# Antibody substitutions against a Streptomyces ArsR family regulator

Target, an ArsR family transcriptional regulator from Streptomyces: MNREGPVVLVDGEGVPVPEPLGKLIGFARARILILLDTPRSTSDLVALGGQALGSVGNHLKVLRDACLVERQRVGRSVLYRRTDVGEIIVKASER

Starting antibody Fv, numbered sequentially along each chain: VH: QVQLQQPGAELVKPGASVRLSCKASGYTFTSSSMYWVRQRPGQGLQSIGGIKILTDKTNFNERFKTKATLTVDKSSSIAYLQLNSLTSEDSAVYYCTRDNRSSPWQGLEYWGQGTLVTVSA VL: DIQMTQTTSSLSASLGDRVTISCRASQDISKFLNWYQQKPDGTVKLLIYYTSQLQSGVSSRFSGSGSGTDYSLTIKNLEQEDIATYFCQQSRSTKVTFGGGTKLEIK

Folding the sequences together gives this model.
């Protein structure tokens, strides 16, 4: 089965955005969920993903409302990470 | 209350494999990642890799990509590190350690006491 | 892998002193930098996470700072119990890496 999707760079390595995930939630939003393989701030997501700050913020709100992502304040930063449901959805889409 | 229990020592022959265990208790095993770190005599901490317990997704530091395998037994809450093709350079203490997903995102808060692996003819 | 460098491998200082331990990353790690203490018996304890956040139960004599590639741990009013090796560790990536360690001895 051929699956082609955009690739994000994580630590200099390309990580594919699973095509089923991109089709399900949109590729821009799927990129963010993939980048959240480890906790990140909004500014880190902007730097890594290349989307505008407002767009990243809007996608994070949708992901949070769907319980795929959560956030917590750490000092003066807000860090985002996948919930368990978010991890499961990413795993399932990578079959 | 979180505990990571590791056997104290393993003696193995060069060329052999060993499987190290890390029994977790006091938390929901699948809610975190488990990392493995080695420390050779007189040297610093060296990360081997990690596994997201919920999904079995692994990552390995480059040095250990072909040396190490990470698995878990979710029903018994045990994480495993398997090391292959052992040489004397693999003699070290091997720690399991876990992150903390229930508080502000932190480093590796909980550590096992380590297993001393001795590779000797 | 992201390389973490602690240039000073050992330090000697006196009780009551202030010491600073430096750590440099091979690339920007966006403040995802943690500090650990390893006592002579091998016990490892998380001190600081996310550059400057003090772990629960850790003395306020410890503090961390930095950004980008350059980070430091400061210990003030050194006590005998501070005899240990101190490691920095990046968590910008799931492939975490440690610095080589700085061994602290009290004169």
């Amino acid at each position: 089965m051929n699956r082609e999707g955009p690739v994000v760079l994580v630590d200099g390595e390309g990580v594919p955005v699973p095509e089923p995930l991109g089709k399900l939630i949109g590729f821009a939003r799927a990129r963010i969920l993939i980048l959240l393989d480890t906790p990140r701030s909004t500014s880190d997501l902007v730097a890594l993903g290349g989307q505008a700050l407002g767009s990243v913020g809007n996608h994070l709100k949708v992901l949070r409302d769907a319980c795929l992502v959560e956030r917590q304040r750490v000092g003066r930063s807000v860090l985002y990470r996948r919930t368990d449901v978010g991890e499961i959805i990413v795993k399932a889409s990578e079959r | 209350q979180v505990q990571l229990q590791q056997p104290g020592a393993e003696l193995v022959k060069p060329g052999a494999s060993v499987r190290l265990s890390c029994k977790a208790s006091g938390y929901t095993f699948t809610s975190s990642s488990m990392y493995w770190v080695r420390q050779r005599p007189g040297q610093g901490l060296q990360s081997i890799g990690g596994i997201k317990i919920l999904t079995d997704k692994t990552n390995f530091n480059e040095r250990f990509k072909t040396k190490a395998t990470l698995t878990v037994d979710k029903s018994s809450s045990i994480a495993y590190l398997q090391l292959n093709s052992l040489t004397s350079e693999d003699s070290a203490v091997y720690y399991c350690t876990r992150d903390n997903r229930s508080s502000p995102w932190q480093g590796l808060e909980y550590w096992g006491q380590g297993t001393l692996v001795t590779v000797s003819a | 892998d992201i390389q973490m460098t602690q240039t000073t491998s050992s330090l000697s200082a006196s009780l009551g002193d202030r010491v600073t331990i430096s750590c440099r990353a091979s690339q920007d790690i966006s403040k995802f930098l943690n500090w650990y203490q390893q006592k002579p018996d091998g016990t490892v304890k998380l001190l600081i996470y996310y550059t400057s956040q003090l772990q629960s139960g850790v003395s306020s004599r410890f503090s961390g700072s930095g950004s980008g590639t350059d980070y430091s741990l400061t210990i003030k009013n050194l006590e005998q119990e501070d005899i240990a090796t101190y490691f920095c560790q990046q968590s910008r990536s799931t492939k975490v890496t440690f610095g080589g360690g700085t061994k602290l001895e009290i004169k």

All structures and binding outcomes here are predictions from modeled complexes, not measurements.

## Design 1

Problem: The starting antibody is the first template. What do H:L54I in its heavy chain and L:Y50S in its light chain do?

Solution: They bring a large predicted loss. In the template, H:L54 rests on target residues D84 and I88 (target residues carry no prefix), while L:Y50 lies against V74, S77 and L79 and hydrogen-bonds to S77. The variant cannot be placed reliably, and neither substitution can be blamed separately.

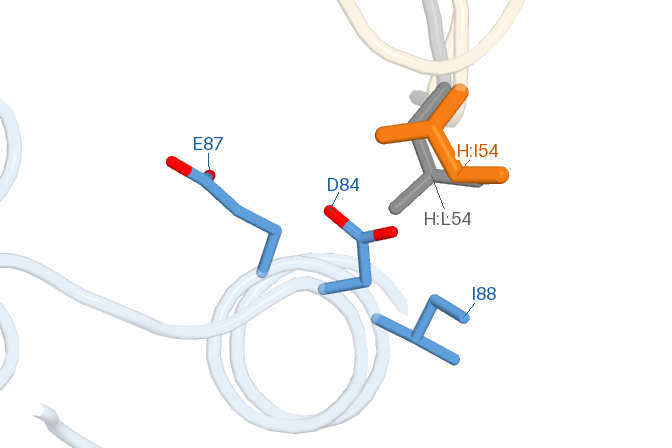
H:L54I near D84, E87 and I88, with the old side chain gray, the new one orange and target residues blue. Each close-up shows one of several predicted models, with close polar atoms joined by dashes; only those that persist from model to model count as bonds in the text.

## Design 2

Problem: How does L:Y50Q fare alone?

Solution: It is far inferior by the score, with no dependable binding arrangement. Glutamine can still form hydrogen bonds, so the likely cost is losing the broad ring that covers V74 and L79 and positions a hydroxyl at S77.

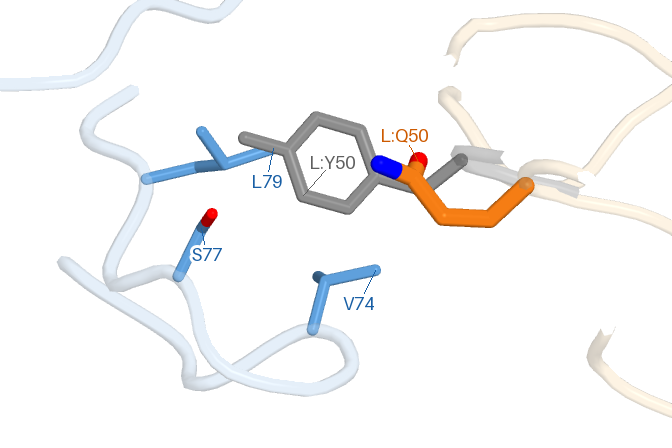
L:Y50Q beside target V74, S77 and L79.

## Design 3

Problem: What follows from pairing H:K52D with L:S93H?

Solution: A large predicted loss follows. H:K52 forms salt bridges with D37 and E87 and hydrogen-bonds to the D37 backbone, while L:S93 hydrogen-bonds to D11. The variant's placement is uncertain. Aspartate plausibly repels the lysine's acidic partners, although the histidine may also contribute.

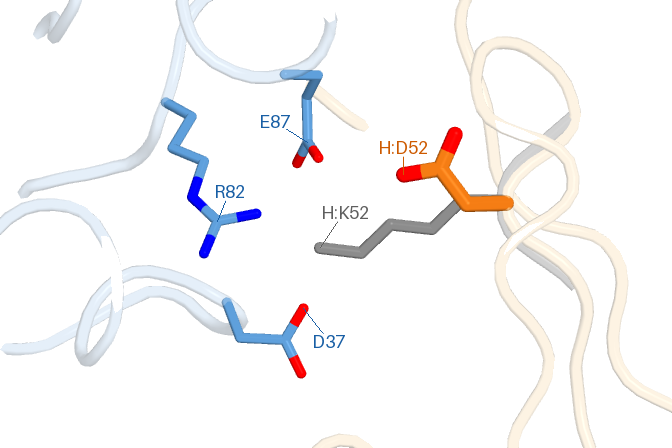
H:K52D laid onto the template's pose, with target D37, R82 and E87.

## Design 4

Problem: How does L:R92F compare with the template?

Solution: It is superior by the score and becomes the template. L:R92 forms a salt bridge with D44 but sits near the positively charged R40. L:F92 gives up that bridge, keeps the packing against L48 and makes a backbone hydrogen bond with R40. Relief of charge repulsion, with bulk preserved, may explain the gain.

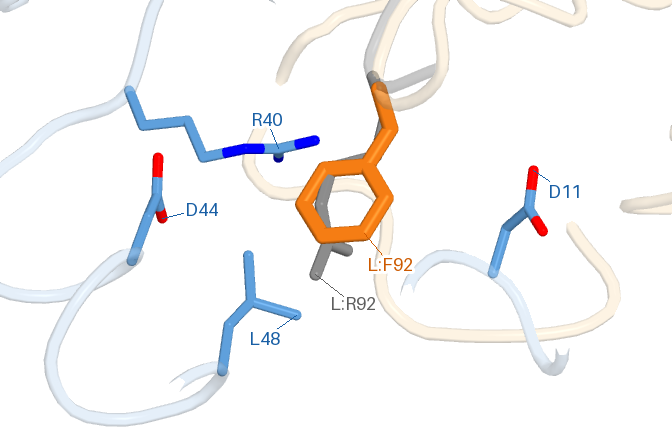
L:R92F among target D11, R40, D44 and L48.

## Design 5

Problem: What is the effect of L:F32N?

Solution: The score is essentially unchanged, so the template stays. L:F32 packs against P39 and L79, whereas asparagine only grazes P39 and D44. New contacts elsewhere may compensate: L:Q27 meets D11, L:K95 packs against E13, and L:S91 makes a backbone hydrogen bond with T38.

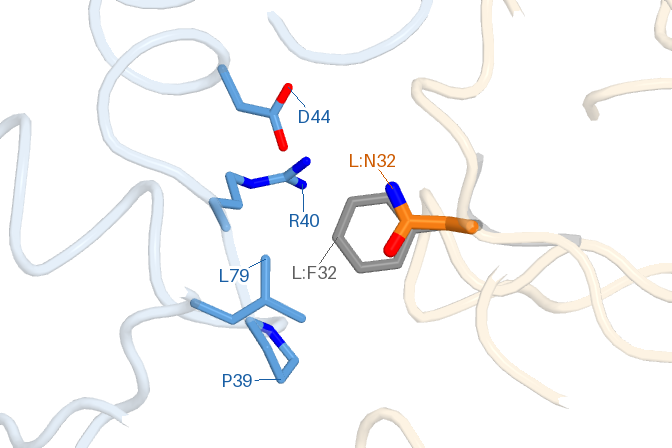
L:F32N with target P39, R40, D44 and L79.

## Design 6

Problem: What happens when L:Q53D accompanies L:F92S?

Solution: The design is far inferior by the score. In the template, L:Q53 touches V74 and L:F92 touches L48, but the variant yields no trustworthy complex. A charge beside valine and a small polar group beside leucine could each be unfavorable.

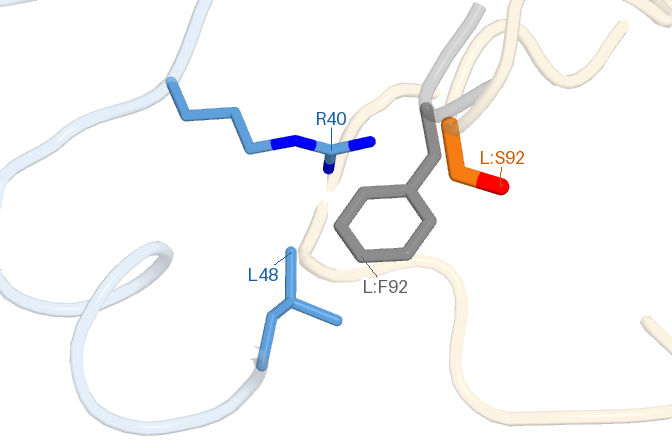
L:F92S near target R40 and L48.

## Design 7

Problem: How does the interface respond to L:Y50D?

Solution: The predicted loss is large, and the model settles on no reliable pose. Aspartate probably cannot replace the tyrosine's packing or its reach to S77, and a charge is costly to bury against nonpolar V74 and L79.

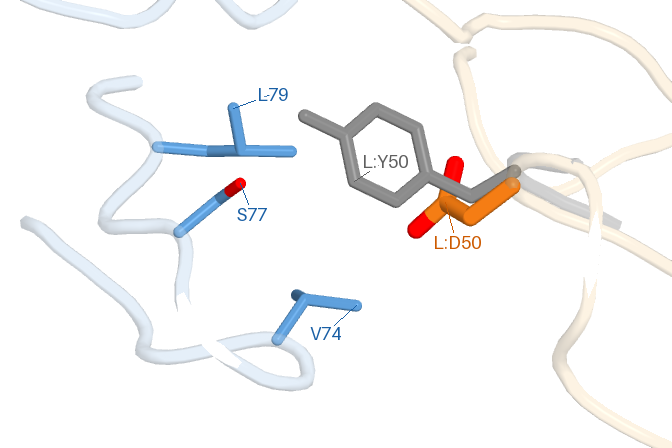
L:Y50D laid onto the template's pose, with target V74, S77 and L79.

## Design 8

Problem: What do L:Y50T and L:F92D do together?

Solution: They produce a large predicted loss, leaving the new contacts unresolved. Both remove rings from nonpolar surfaces, L:Y50 from V74 and L79, and L:F92 from L48. The earlier single substitutions at L:Y50 suggest that losing tyrosine could suffice, so the aspartate's own effect is unknown.

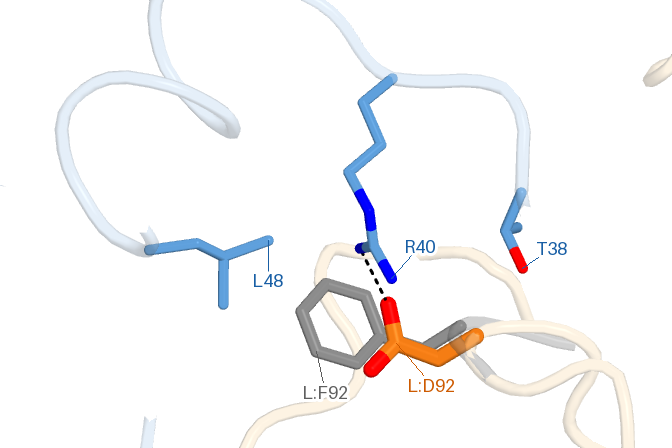
L:F92D beside target T38, R40 and L48.

## Design 9

Problem: How does H:P104F combined with L:T94N fare?

Solution: It gives a predicted gain, and both substitutions enter the template. H:P104 only brushes T38 in the preceding template, whereas H:F104 spreads across the target's strands, meeting E70, R71, Q72, V74, L79, Y80 and R81. L:N94 retains the threonine's hydrogen bond to D37, with packing shifted from D37 to T38.

Elsewhere, H:Q106 gains contact with L79 and L:Q53 with G75, while H:W105 leaves P39 and Q72, and H:R101 loses its backbone hydrogen bond with R81. The new ring's broad packing is a plausible cause of the gain, but neither substitution is tested alone.

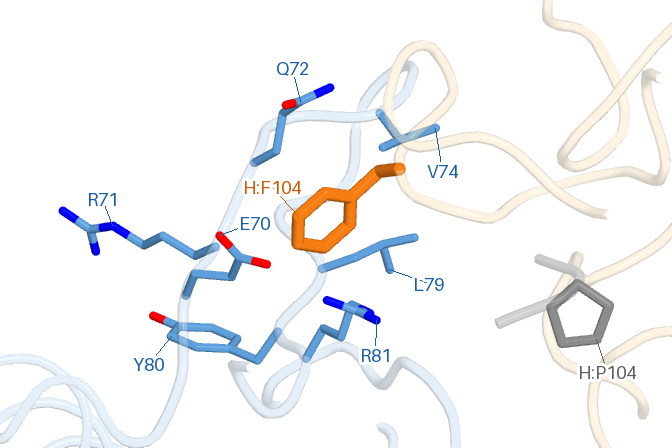
H:P104F, with the old binder laid onto the new pose, among target E70, R71, Q72, V74, L79, Y80 and R81.

## Design 10

Problem: What does H:K52Y change?

Solution: It makes the design inferior by the score. Tyrosine still lies against E87 and adds a hydrogen bond to D84, but lacks the lysine's salt bridges and its bond to the D37 backbone. Contacts of H:F104 with V74, H:W105 with R81 and H:Q106 with L79 also disappear. New bonds from H:R101 to R81 and E87 apparently do not make up the difference.

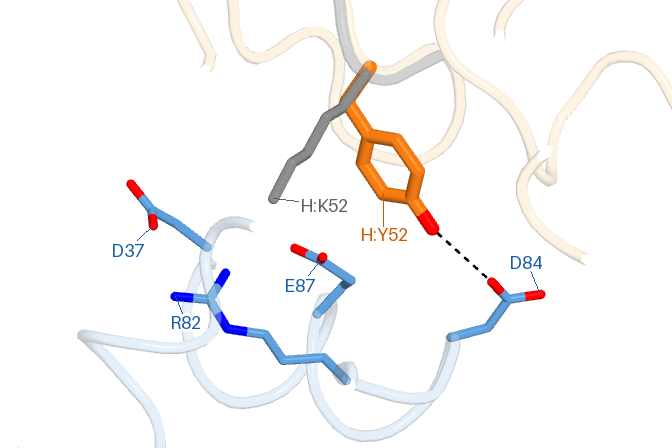
H:K52Y with target D37, R82, D84 and E87.

## Design 11

Problem: Where does the pair H:K52T and H:T55H stand against the template?

Solution: The result is a predicted loss. H:T55 touches E87 and K91; histidine adds packing against D84 and I88, a hydrogen bond to D84 and a backbone hydrogen bond with K91. H:T52, however, holds no lasting contact, and H:L54, H:F104 and H:W105 lose some packing. Although H:K57 now pairs with E87 and H:R101 with D84, losing the lysine between D37 and E87 seems to outweigh these additions.

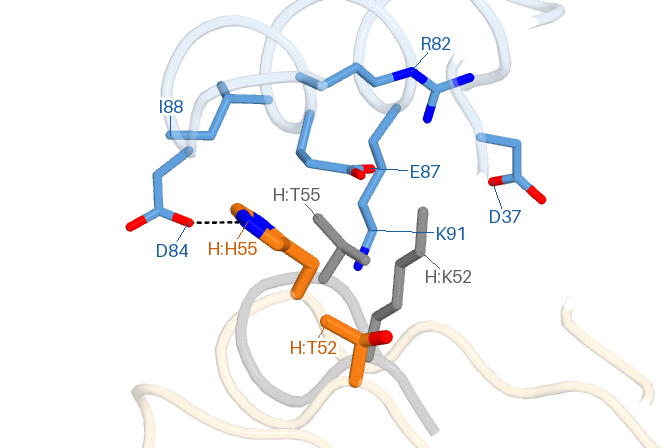
H:T55H and H:K52T among target D37, R82, D84, E87, I88 and K91.

## Design 12

Problem: What comes of H:S103L?

Solution: It is about level by the score and is not kept. Serine only skims V74, and leucine finds no consistent partner, though H:W105 gains contact with E70. The added nonpolar bulk probably has nothing to pack against.

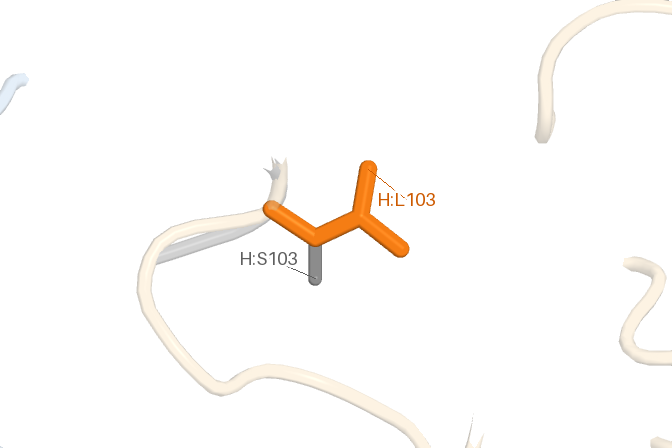
H:S103L, with no target residue close enough to be drawn.

## Design 13

Problem: How do H:K52L and H:F104Y perform together?

Solution: They are far inferior by the score, and the complex cannot be modeled with confidence. Leucine cannot form salt bridges with D37 and E87, while tyrosine adds a hydroxyl that may fit poorly where H:F104 meets the strands. Since replacing H:K52 is already unfavorable elsewhere, the tyrosine's share remains open.

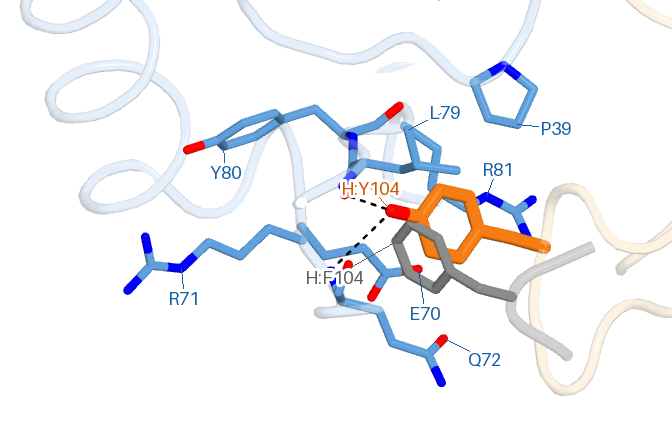
H:F104Y among target P39, E70, R71, Q72, L79, Y80 and R81.

## Design 14

Problem: What is the outcome of L:F32M with L:Y50N?

Solution: A large predicted loss results. L:M32 loses the phenylalanine's contact with L79 and scarcely reaches P39. L:N50 keeps V74 but loses L79 and the hydrogen bond to S77. H:Q106 also leaves L79, and H:F104 leaves V74. Uncovering this nonpolar patch is a likely cause.

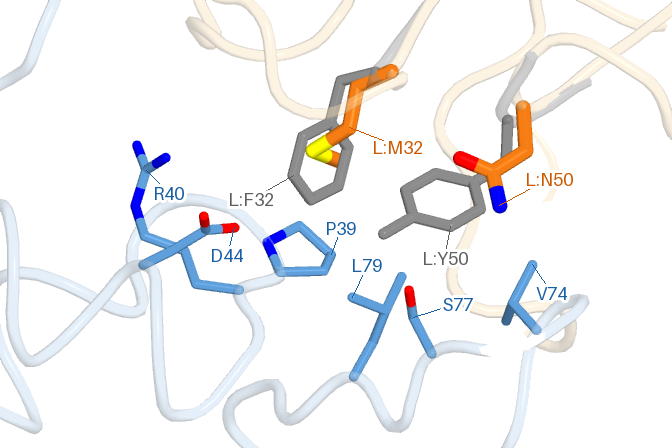
L:Y50N and L:F32M with target P39, R40, D44, V74, S77 and L79.

## Design 15

Problem: What happens with H:K52N and H:F104A?

Solution: By the score, this design is far inferior. H:N52 loses the salt bridges and only brushes E87, while H:A104 reduces the ring's broad packing to faint contact with Q72 and V74. Nearby, H:W105 gains P39 and L:Q53 shifts from G75 to V74, but H:Q106 leaves L79 and L:Q27 loses its hydrogen bond to the V10 backbone. Lost charge pairing and lost packing probably both contribute.

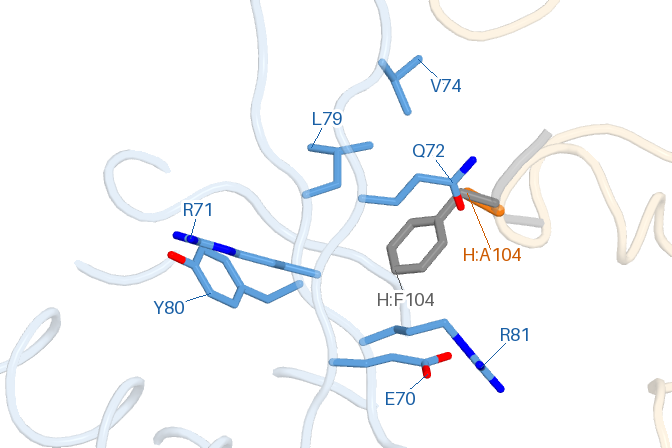
H:F104A among target E70, R71, Q72, V74, L79, Y80 and R81.

## What does this target want from a binder?

The best overall is design 9, carrying L:R92F, H:P104F and L:T94N. It is far superior to the start by the score, and its interface is confidently predicted.

Its sequence: VH: QVQLQQPGAELVKPGASVRLSCKASGYTFTSSSMYWVRQRPGQGLQSIGGIKILTDKTNFNERFKTKATLTVDKSSSIAYLQLNSLTSEDSAVYYCTRDNRSSFWQGLEYWGQGTLVTVSA VL: DIQMTQTTSSLSASLGDRVTISCRASQDISKFLNWYQQKPDGTVKLLIYYTSQLQSGVSSRFSGSGSGTDYSLTIKNLEQEDIATYFCQQSFSNKVTFGGGTKLEIK

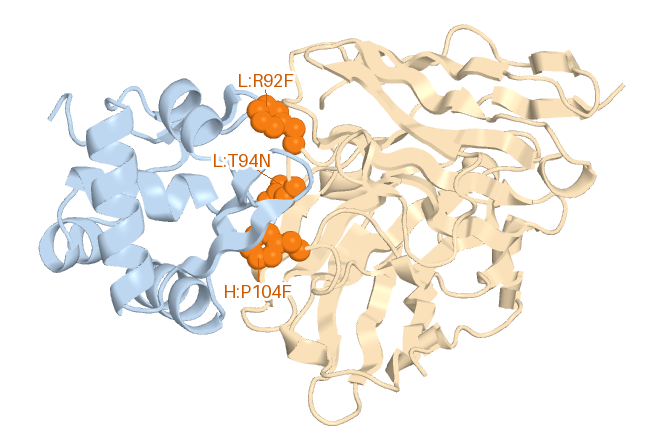
The final complex, with the target pale blue, the binder pale orange and side chains that differ from the start as orange spheres.

The predictions favor aromatic cover over the target's strands around V74 and L79. L:Y50 supplies both packing and a hydrogen bond to S77, and every design with a smaller polar residue there shows a large predicted loss. H:F104 extends that cover, though its benefit is seen only together with L:N94, which hydrogen-bonds to D37.

They also favor a positive charge at H:K52, bridging D37 and E87, and a bulky neutral side chain at L:F92, beside R40. Single substitutions suggest more freedom at L:F32, which tolerates asparagine, and at H:S103, which tolerates leucine.

The predictions argue against replacing L:Y50 or H:K52, and against returning arginine to the spot beside R40. Shrinking L:F92 or H:F104 also looks unfavorable, although that evidence comes only from paired substitutions.